Client: How does a small helical binder grip a site where greasy side chains lie among acidic and polar ones?

Consultant: It has to cover the hydrophobic surface while leaving polar groups a partner or access to water. Here that surface belongs to a bacterial helix-hairpin-helix domain-containing protein. All structures and outcomes we discuss are computed, with no assay behind them.

Client: The target sequence is MLYLYKKTGELLEVVSQHGEGIKMCQNSEEEVIYADEEDLVPQLDATNEKIRTEERLTAELKAEGADPAKPTARESFPIDTRININTASARQIADHLPGVGLKTARDIKDLQTSCSGERFQNLEQLKAIKRVDWETIFEENLVRVN

The starting 70-residue minibinder is SSPAARRAAYIATLSREERIARIYELYYELRDRVRRPGELERFTRKLMDSGDYASGLDFLMELRERLDAS

Co-folded model of the target and the binder:
Amino acid sequence: MLYLYKKTGELLEVVSQHGEGIKMCQNSEEEVIYADEEDLVPQLDATNEKIRTEERLTAELKAEGADPAKPTARESFPIDTRININTASARQIADHLPGVGLKTARDIKDLQTSCSGERFQNLEQLKAIKRVDWETIFEENLVRVN
Amino acid sequence: SSPAARRAAYIATLSREERIARIYELYYELRDRVRRPGELERFTRKLMDSGDYASGLDFLMELRERLDAS
């Protein structure tokens, strides 16, 4: 079954479902689109117009009835914005840490491979790279190991 | 077996804390690979806030699989 994605007007096929009404979808170009169930409106195959027309109207009425009570949920809890130094790419590190360019970020990833288990176990190990102002980075709570 | 079954089996071997750690790992890996990273952040937050870490990890693992396949 195809769905109209309200945010873009694309027709999507739902390929799997997850918690919190989240759908994994694909568009006509087979690009992956993750969407809220509430933003998807069922559409009918055009090859059987009589049956599809009746089913589409019914589905639209049900979807419309499910939507009107939603409050404006403005305040949401942020994801932890600290960068995980063990999982971040060199580009992510360079983009998020002040004074850390791509070359230094690659040096950080290289240092990581020399640590036990190929993981930084604590933030003090980062201080082996001397040209970074780690005290500022730690004080601003920009990085984590877990 | 199917990819969904393999993911479910893998996730079942993980503790709650391990599932959370893997979610953060995958989120930061995937945000550079997706077309809508702000939406990825929002969906990841929804799943984390719900406490359904198995579904959250399954979502991110499937997303990675599909990006790797394309």
């Amino acid at each position: 079954m195809l769905y109209l994605y309200k945010k873009t007007g694309e027709l999507l096929e739902v390929v799997s479902q997850h918690g919190e009404g989240i759908k994994m979808c694909q568009n006509s170009e087979e690009e992956v689109i993750y969407a809220d169930e509430e933003d998807l409106v069922p559409q009918l195959d055009a090859t059987n117009e009589k049956i599809r027309t009746e089913e589409r109207l019914t589905a639209e009425l049900k979807a419309e009835g499910a939507d009107p009570a939603k409050p404006t949920a403005r305040e949401s809890f942020p994801i932890d914005t600290r960068i995980n130094i063990n999982t971040a790419s060199a580009r992510q590190i360079a983009d998020h840490l002040p004074g850390v360019g791509l070359k230094t970020a690659r040096d950080i990833k290289d240092l990581q491979t020399s640590c036990s288990g190929e993981r930084f176990q604590n933030l003090e190990q980062l201080k082996a790279i001397k040209r970074v102002d780690w005290e500022t980075i730690f004080e601003e709570n920009l990085v984590r190991v877990n | 077996s199917s990819p969904a079954a393999r993911r479910a089996a893998y996730i079942a071997t993980l503790s709650r804390e391990e599932r959370i750690a893997r979610i953060y790992e995958l989120y930061y890996e995937l945000r550079d690979r997706v077309r809508r990273p702000g939406e990825l952040e929002r969906f990841t937050r929804k799943l984390m806030d719900s406490g359904d870490y198995a579904s959250g990890l399954d979502f991110l693992m499937e997303l990675r699989e599909r990006l790797d396949a394309s």

What happens with the replacement F59->Y? Binder F59, in helix 4, rests against target H18, I22, M24 and Y34.

Consultant: Predicted binding is far weaker, and no reliable pose emerges. The added hydroxyl probably crowds a largely hydrophobic patch or is buried without a partner.

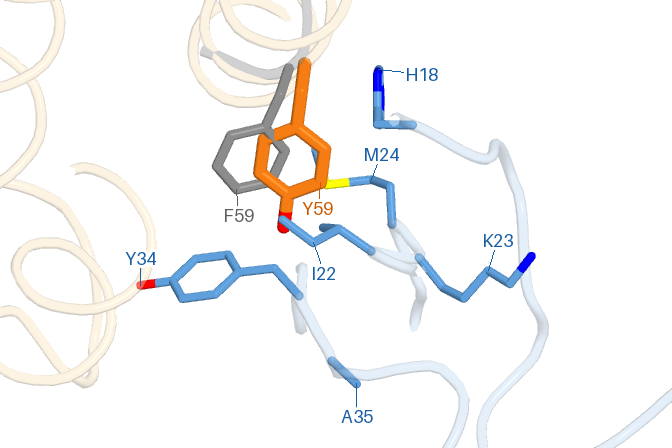
F59->Y overlaid on the earlier pose near target H18, I22, M24 and Y34, with the old side chain gray, the new one orange and target residues blue. In every panel, a dashed line is a polar contact in that particular model; only those that persist from model to model count as bonds in the text.

Client: What about S50->A/Y53->H? Binder S50 in helix 3 touches target E20, while Y53 in helix 4 has no consistent contact.

Consultant: This mutant is a better predicted binder and becomes the current lead. A50 still touches target E20, and H53 has no regular partner in this model. Alanine may steady the helix, but the contacts don't explain the gain, and neither replacement can be credited alone.

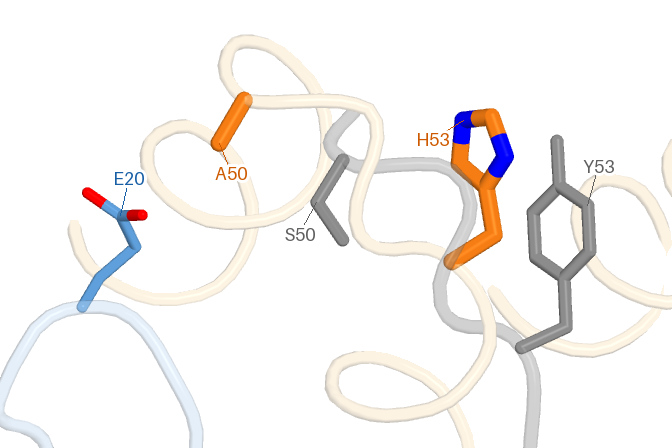
S50->A/Y53->H with target E20.

Client: And G56->A/R66->F, both in binder helix 4? G56 has no persistent contact, and R66 lies on target V15 and V32.

Consultant: The pair is predicted to be very damaging, leaving the placement uncertain. A methyl might crowd the space around glycine, or a rigid ring might fit worse than flexible arginine. This mutant cannot tell those apart.

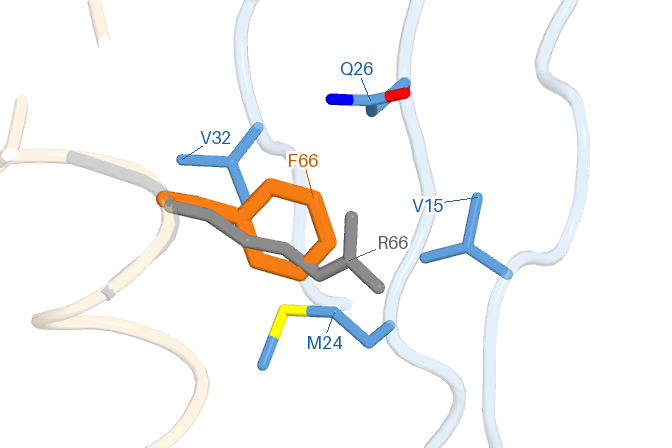
R66->F overlaid on the earlier pose near target V15, M24, Q26 and V32.

Client: How does Y27->M/R35->V fare? Binder Y27 in helix 2 touches target I79, and loop residue R35 forms salt bridges with target E10 and E31.

Consultant: It is predicted to impair binding severely, with no dependable pose. Valine cannot pair with the glutamates, a plausible cause, though losing the tyrosine ring may also matter.

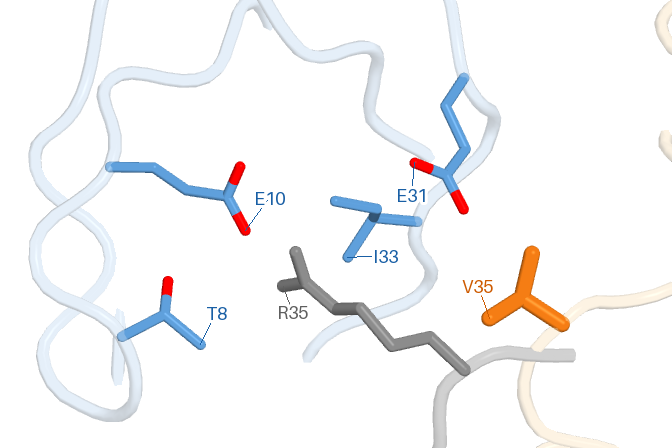
R35->V with target T8, E10, E31 and I33.

Client: Take R36->Q/E39->I. Binder loop residue R36 lies against target Y5 and Y34, hydrogen bonding to Y5 and the Y34 backbone. Binder E39, in helix 3, pairs with target K7 but sits near the like charge of target D36.

Consultant: Predicted binding is much weaker, and the complex is poorly defined. Isoleucine cannot keep the salt bridge to target K7, which may outweigh any relief from repulsion, but the glutamine's share is unresolved.

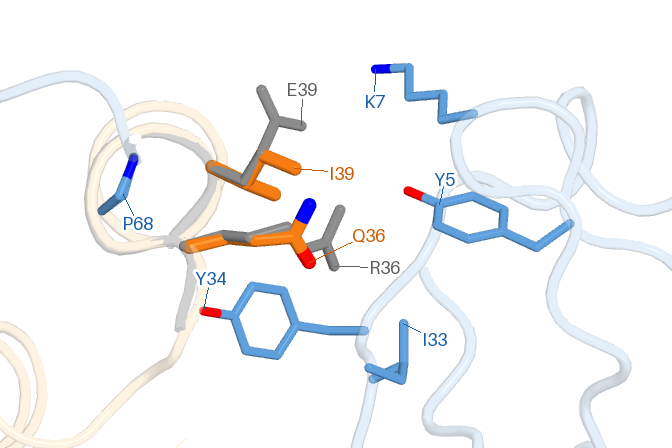
R36->Q/E39->I overlaid on the earlier pose near target Y5, K7, I33 and Y34.

Client: What does R66->F do alone, replacing the binder arginine on target V15 and V32?

Consultant: It is predicted to diminish binding greatly, again without a trustworthy pose. So G56->A is not needed to explain the earlier loss. This spot may favor a flexible chain that covers the valines while its charged tip stays in water.

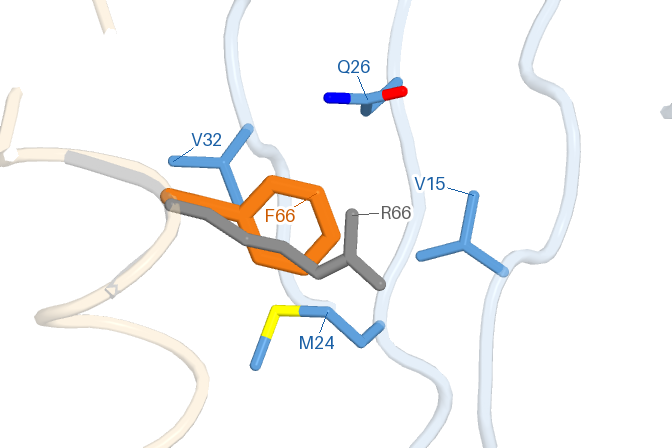
R66->F alone, overlaid on the earlier pose near target V15, M24, Q26 and V32.

Client: Consider A50->E/L63->M. Binder A50 touches target E20, and L63 in helix 4 sits on target M24, V32 and Y34.

Consultant: That gives a far poorer predicted binder whose position is unresolved. The new glutamate could repel target E20, and methionine could fill leucine's space less neatly. Either might be responsible.

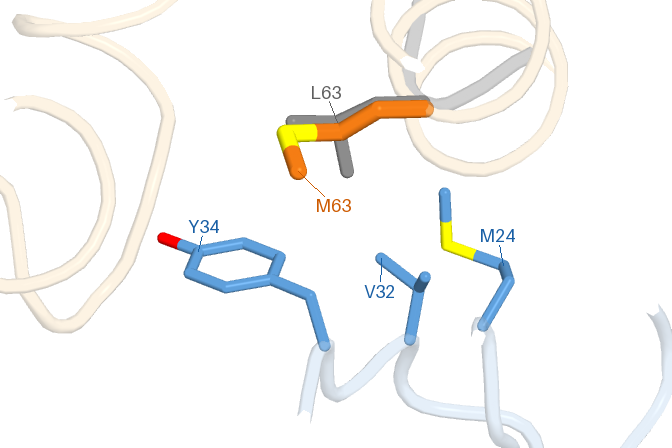
L63->M overlaid on the earlier pose near target M24, V32 and Y34.

Client: And Y24->A/R45->V? Binder Y24 in helix 2 covers target F77, P78 and I79 and hydrogen bonds to the P78 backbone. Binder R45 in helix 3 touches target F77.

Consultant: Together they are predicted to impair binding greatly. V45 still meets target F77, but A24 reaches only I79, and the hydrogen bond is gone. Uncovering this hydrophobic loop is the likelier cause, although the valine may contribute.

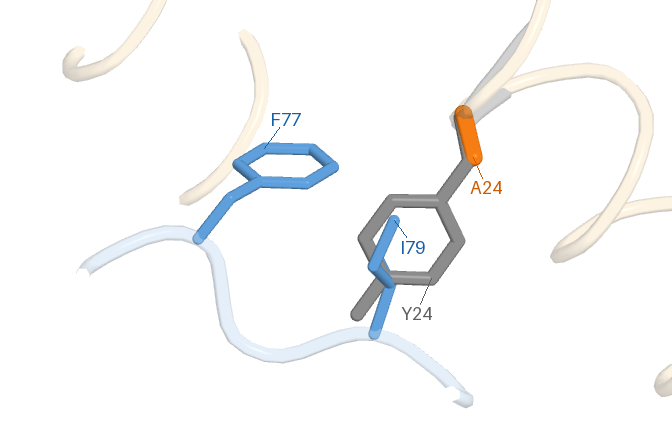
Y24->A with target F77 and I79, the old binder overlaid on the new pose.

Client: What of S55->H/E62->W in binder helix 4? S55 hydrogen bonds to the target G19 backbone. E62 hydrogen bonds to target S16 and H18 and touches M24.

Consultant: Predicted binding is far weaker, with no settled arrangement. Both replacements put bulky rings where smaller polar groups make hydrogen bonds, so crowding and lost bonds are reasonable suspects at either position.

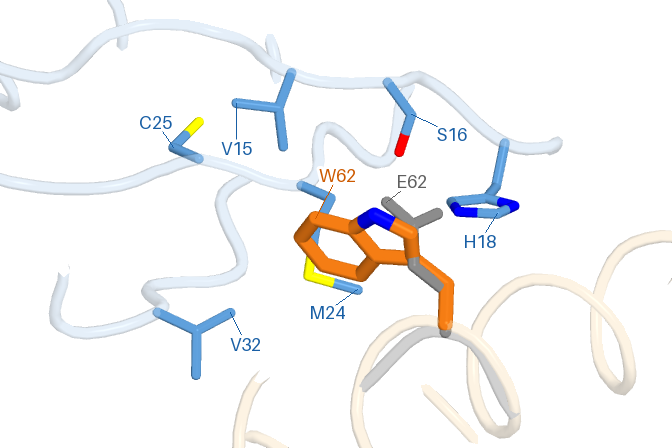
E62->W overlaid on the earlier pose near target S16, H18 and M24.

Client: How about R36->Q/E41->D? Binder R36 engages target Y5 and Y34, as before, and E41 in helix 3 touches target P71 and I79.

Consultant: This pair is predicted to boost binding and becomes the current lead. Q36 gives up target Y5 but keeps the backbone bonds with Y34 and lies against I33 and Y34. D41 touches target S76 and hydrogen bonds to the F77 backbone. Elsewhere, binder R35 gains target I33, while binder V34 leaves target Y34 and L63 leaves target M24.

The shorter acid may suit the target loop better, though the credit cannot be divided. Since glutamine is acceptable here, E39->I looks the likelier culprit in the earlier pairing.

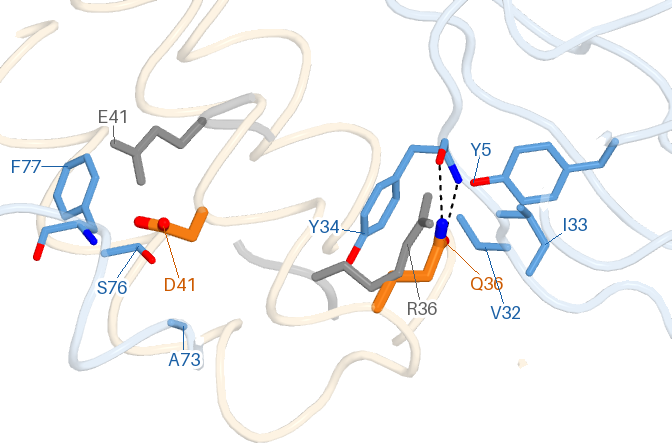
R36->Q/E41->D with target Y5, I33, Y34, S76 and F77.

Client: What does P37->E do? This binder proline, at the start of helix 3, only grazes target Y34.

Consultant: It is predicted to be highly damaging, and no credible pose remains. So faint a contact doesn't explain that. Proline may hold the neighboring binder loop in shape.

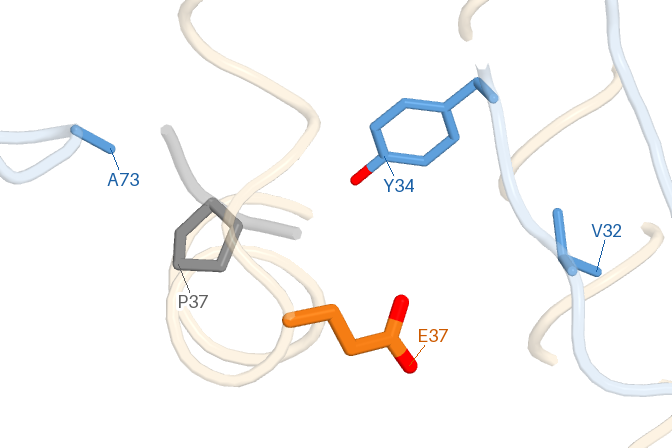
P37->E overlaid on the earlier pose near target V32, Y34 and A73.

Client: And R66->F on the current lead, where the binder arginine rests on target V15, M24 and V32?

Consultant: Predicted binding is weaker, though less drastically than before. F66 keeps those neighbors and adds target Q26, but the pose shifts and binder E39 approaches the like charge of target D36. The ring seemingly fits only by disturbing the rest of the interface.

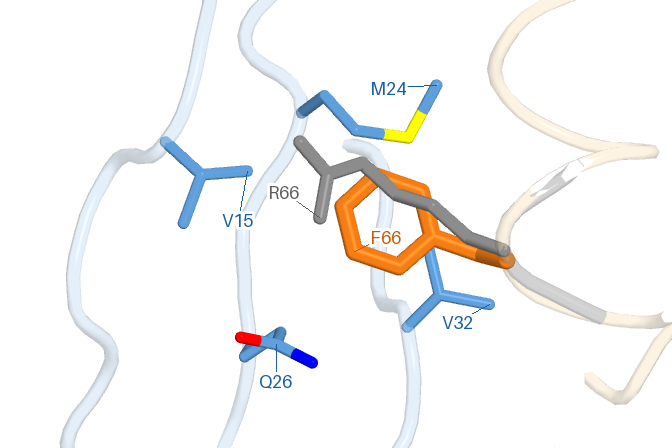
R66->F with target V15, M24, Q26 and V32, the old binder overlaid on the new pose.

Client: What about D41->Y? The binder aspartate touches target S76 and bonds to the F77 backbone.

Consultant: The mutant is a much poorer predicted binder. The pose moves, and Y41 finds no lasting contact. A large ring probably cannot reproduce the short acid's approach to that backbone.

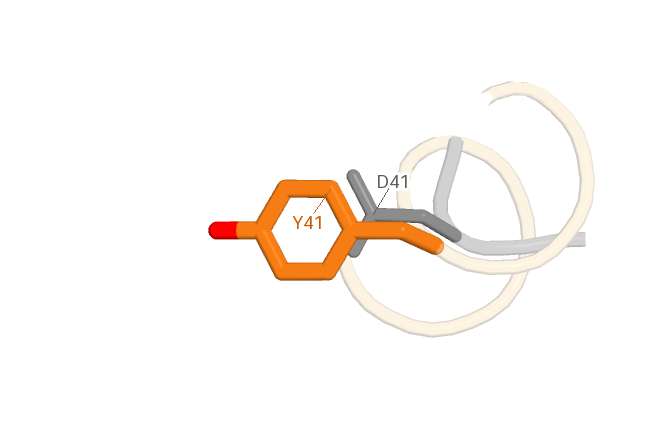
D41->Y, the old binder overlaid on the new pose, with no target residue close enough to draw.

Client: Take R16->L/Q36->L. Binder R16 in helix 2 has no regular contact, while Q36 lies on target I33 and Y34 and bonds to the Y34 backbone.

Consultant: They are predicted to diminish binding sharply. In a shifted pose, L16 just brushes target H96. L36 keeps a backbone bond and packing with target Y34, but both it and binder R35 lose target I33. Binder V34 and L63 regain their earlier contacts. Position 36 may need a polar tip, although the other leucine could share the blame.

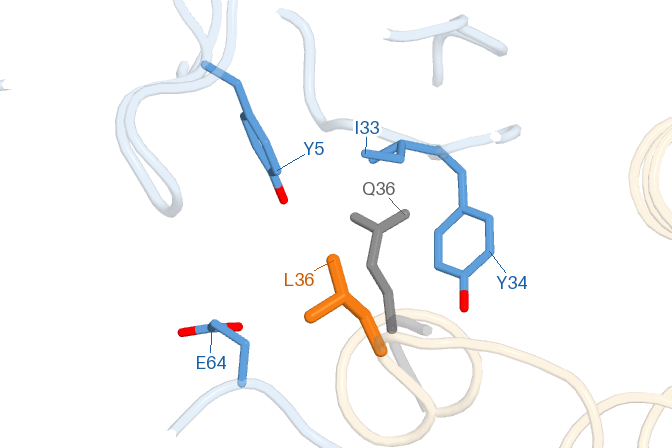
Q36->L with target Y5, I33 and Y34, the old binder overlaid on the new pose.

Client: And L40->Y/D58->N? Binder L40 in helix 3 contacts target Y34, and D58 in helix 4 touches and hydrogen bonds to target H18.

Consultant: Predicted binding is much weaker, with no convincing placement. Tyrosine may crowd target Y34, or neutral asparagine may partner the histidine less well.

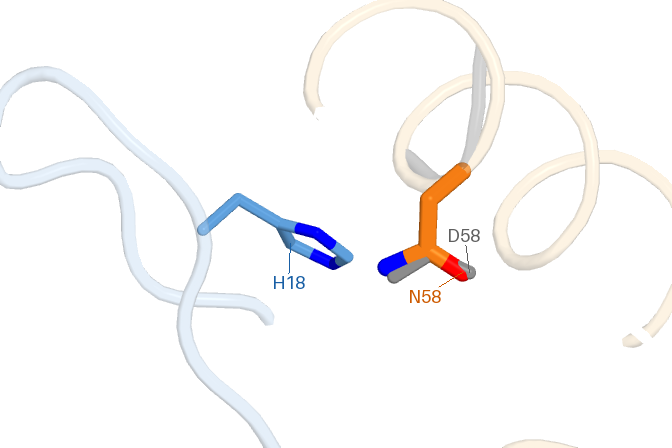
D58->N overlaid on the earlier pose near target H18.

Client: What happens with F43->L? Binder F43 in helix 3 sits against target I22, Y34, A35 and D36.

Consultant: The replacement is predicted to be advantageous, making this the current lead. L43 keeps target I22, Y34 and A35 but leaves D36. As the pose shifts, binder V34 regains target Y34, Q36 hydrogen bonds to target Y5, and E39 settles against target K7. The smaller hydrophobic side chain may let its neighbors seat better.

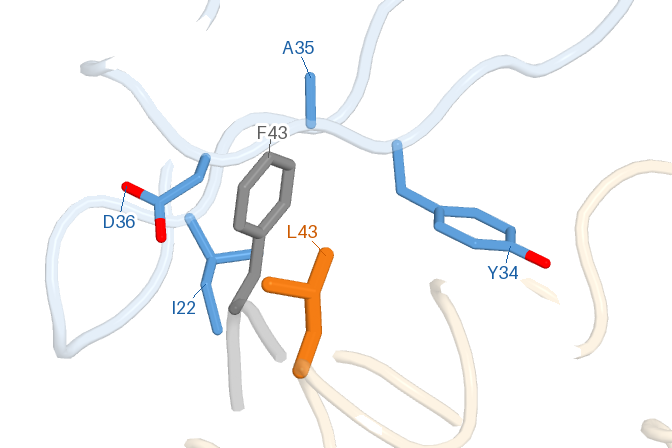
F43->L with target I22, Y34, A35 and D36.

Client: How does Y24->F/F59->T fare? Binder Y24 touches target F77 and I79, and F59 covers target H18, I22, M24 and Y34.

Consultant: It is predicted to impair binding severely, and the pose becomes unreliable. Threonine probably leaves a cavity and, like tyrosine earlier, brings a hydroxyl to a greasy patch. The effect of Y24->F cannot be separated.

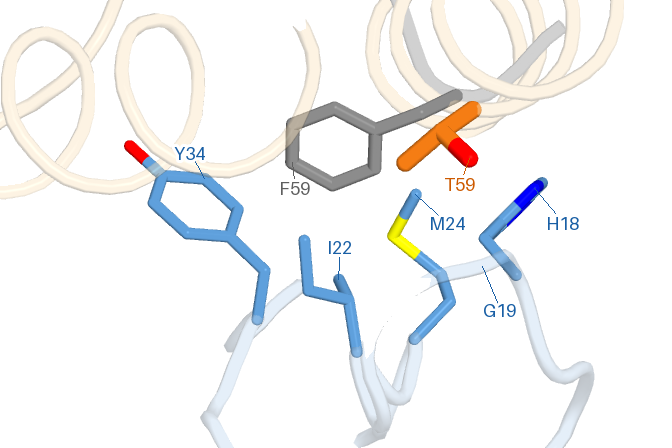
F59->T overlaid on the earlier pose near target H18, I22, M24 and Y34.

Client: And L63->I, where the binder leucine meets target M24, V32 and Y34?

Consultant: It is predicted to be tolerated, with essentially no change, so the current lead stays. I63 keeps target M24 and Y34 but loses V32. Binder L43 picks up target D36, while binder V34 loses target Y34. Similar size and hydrophobicity probably suffice.

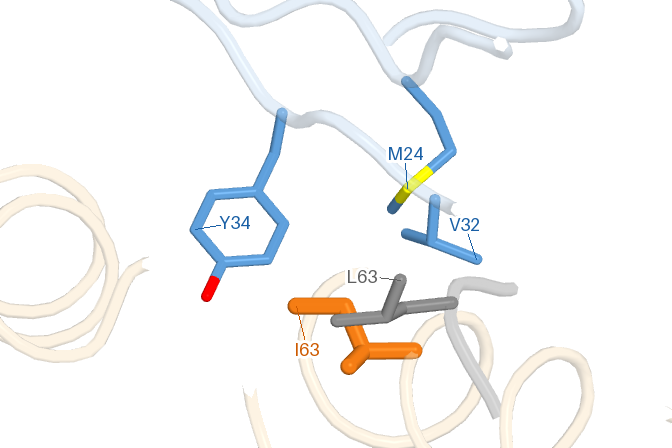
L63->I with target M24, V32 and Y34.

Client: Which design is best overall?

Consultant: The one carrying S50->A/Y53->H/R36->Q/E41->D/F43->L, a far better predicted binder than the start. In its confidently modelled interface, binder H53 also hydrogen bonds to target H96. Its sequence is SSPAARRAAYIATLSREERIARIYELYYELRDRVRQPGELDRLTRKLMDAGDHASGLDFLMELRERLDAS

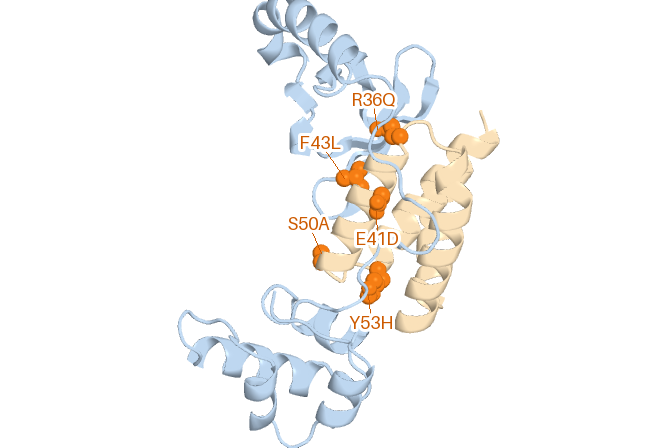
The final complex, with the target pale blue, the binder pale orange and side chains that differ from the start as orange spheres.

Client: So what does this target want from a binder?

Consultant: The predictions favor closely fitted hydrophobic side chains over target I22, M24, V32 and Y34: phenylalanine at binder position 59, leucine at 43, and leucine or isoleucine at 63. They favor flexible arginine at 66 and a short acid at 41.

Evidence from paired replacements is less certain. It supports leucine at binder 40, tyrosine at 24 against the target F77 loop, and glutamine at 36 along the target Y34 backbone. Around the rim, it supports binder R35 with target E10 and E31, binder E39 with target K7, binder S55 with target G19, and binder D58 and E62 with target H18.

The predictions argue against a hydroxyl at binder 59, the rings tried at 41 and 66, and glutamate in place of P37. They also suggest avoiding an acid beside target E20 and hydrophobic replacements that remove the rim's polar partners.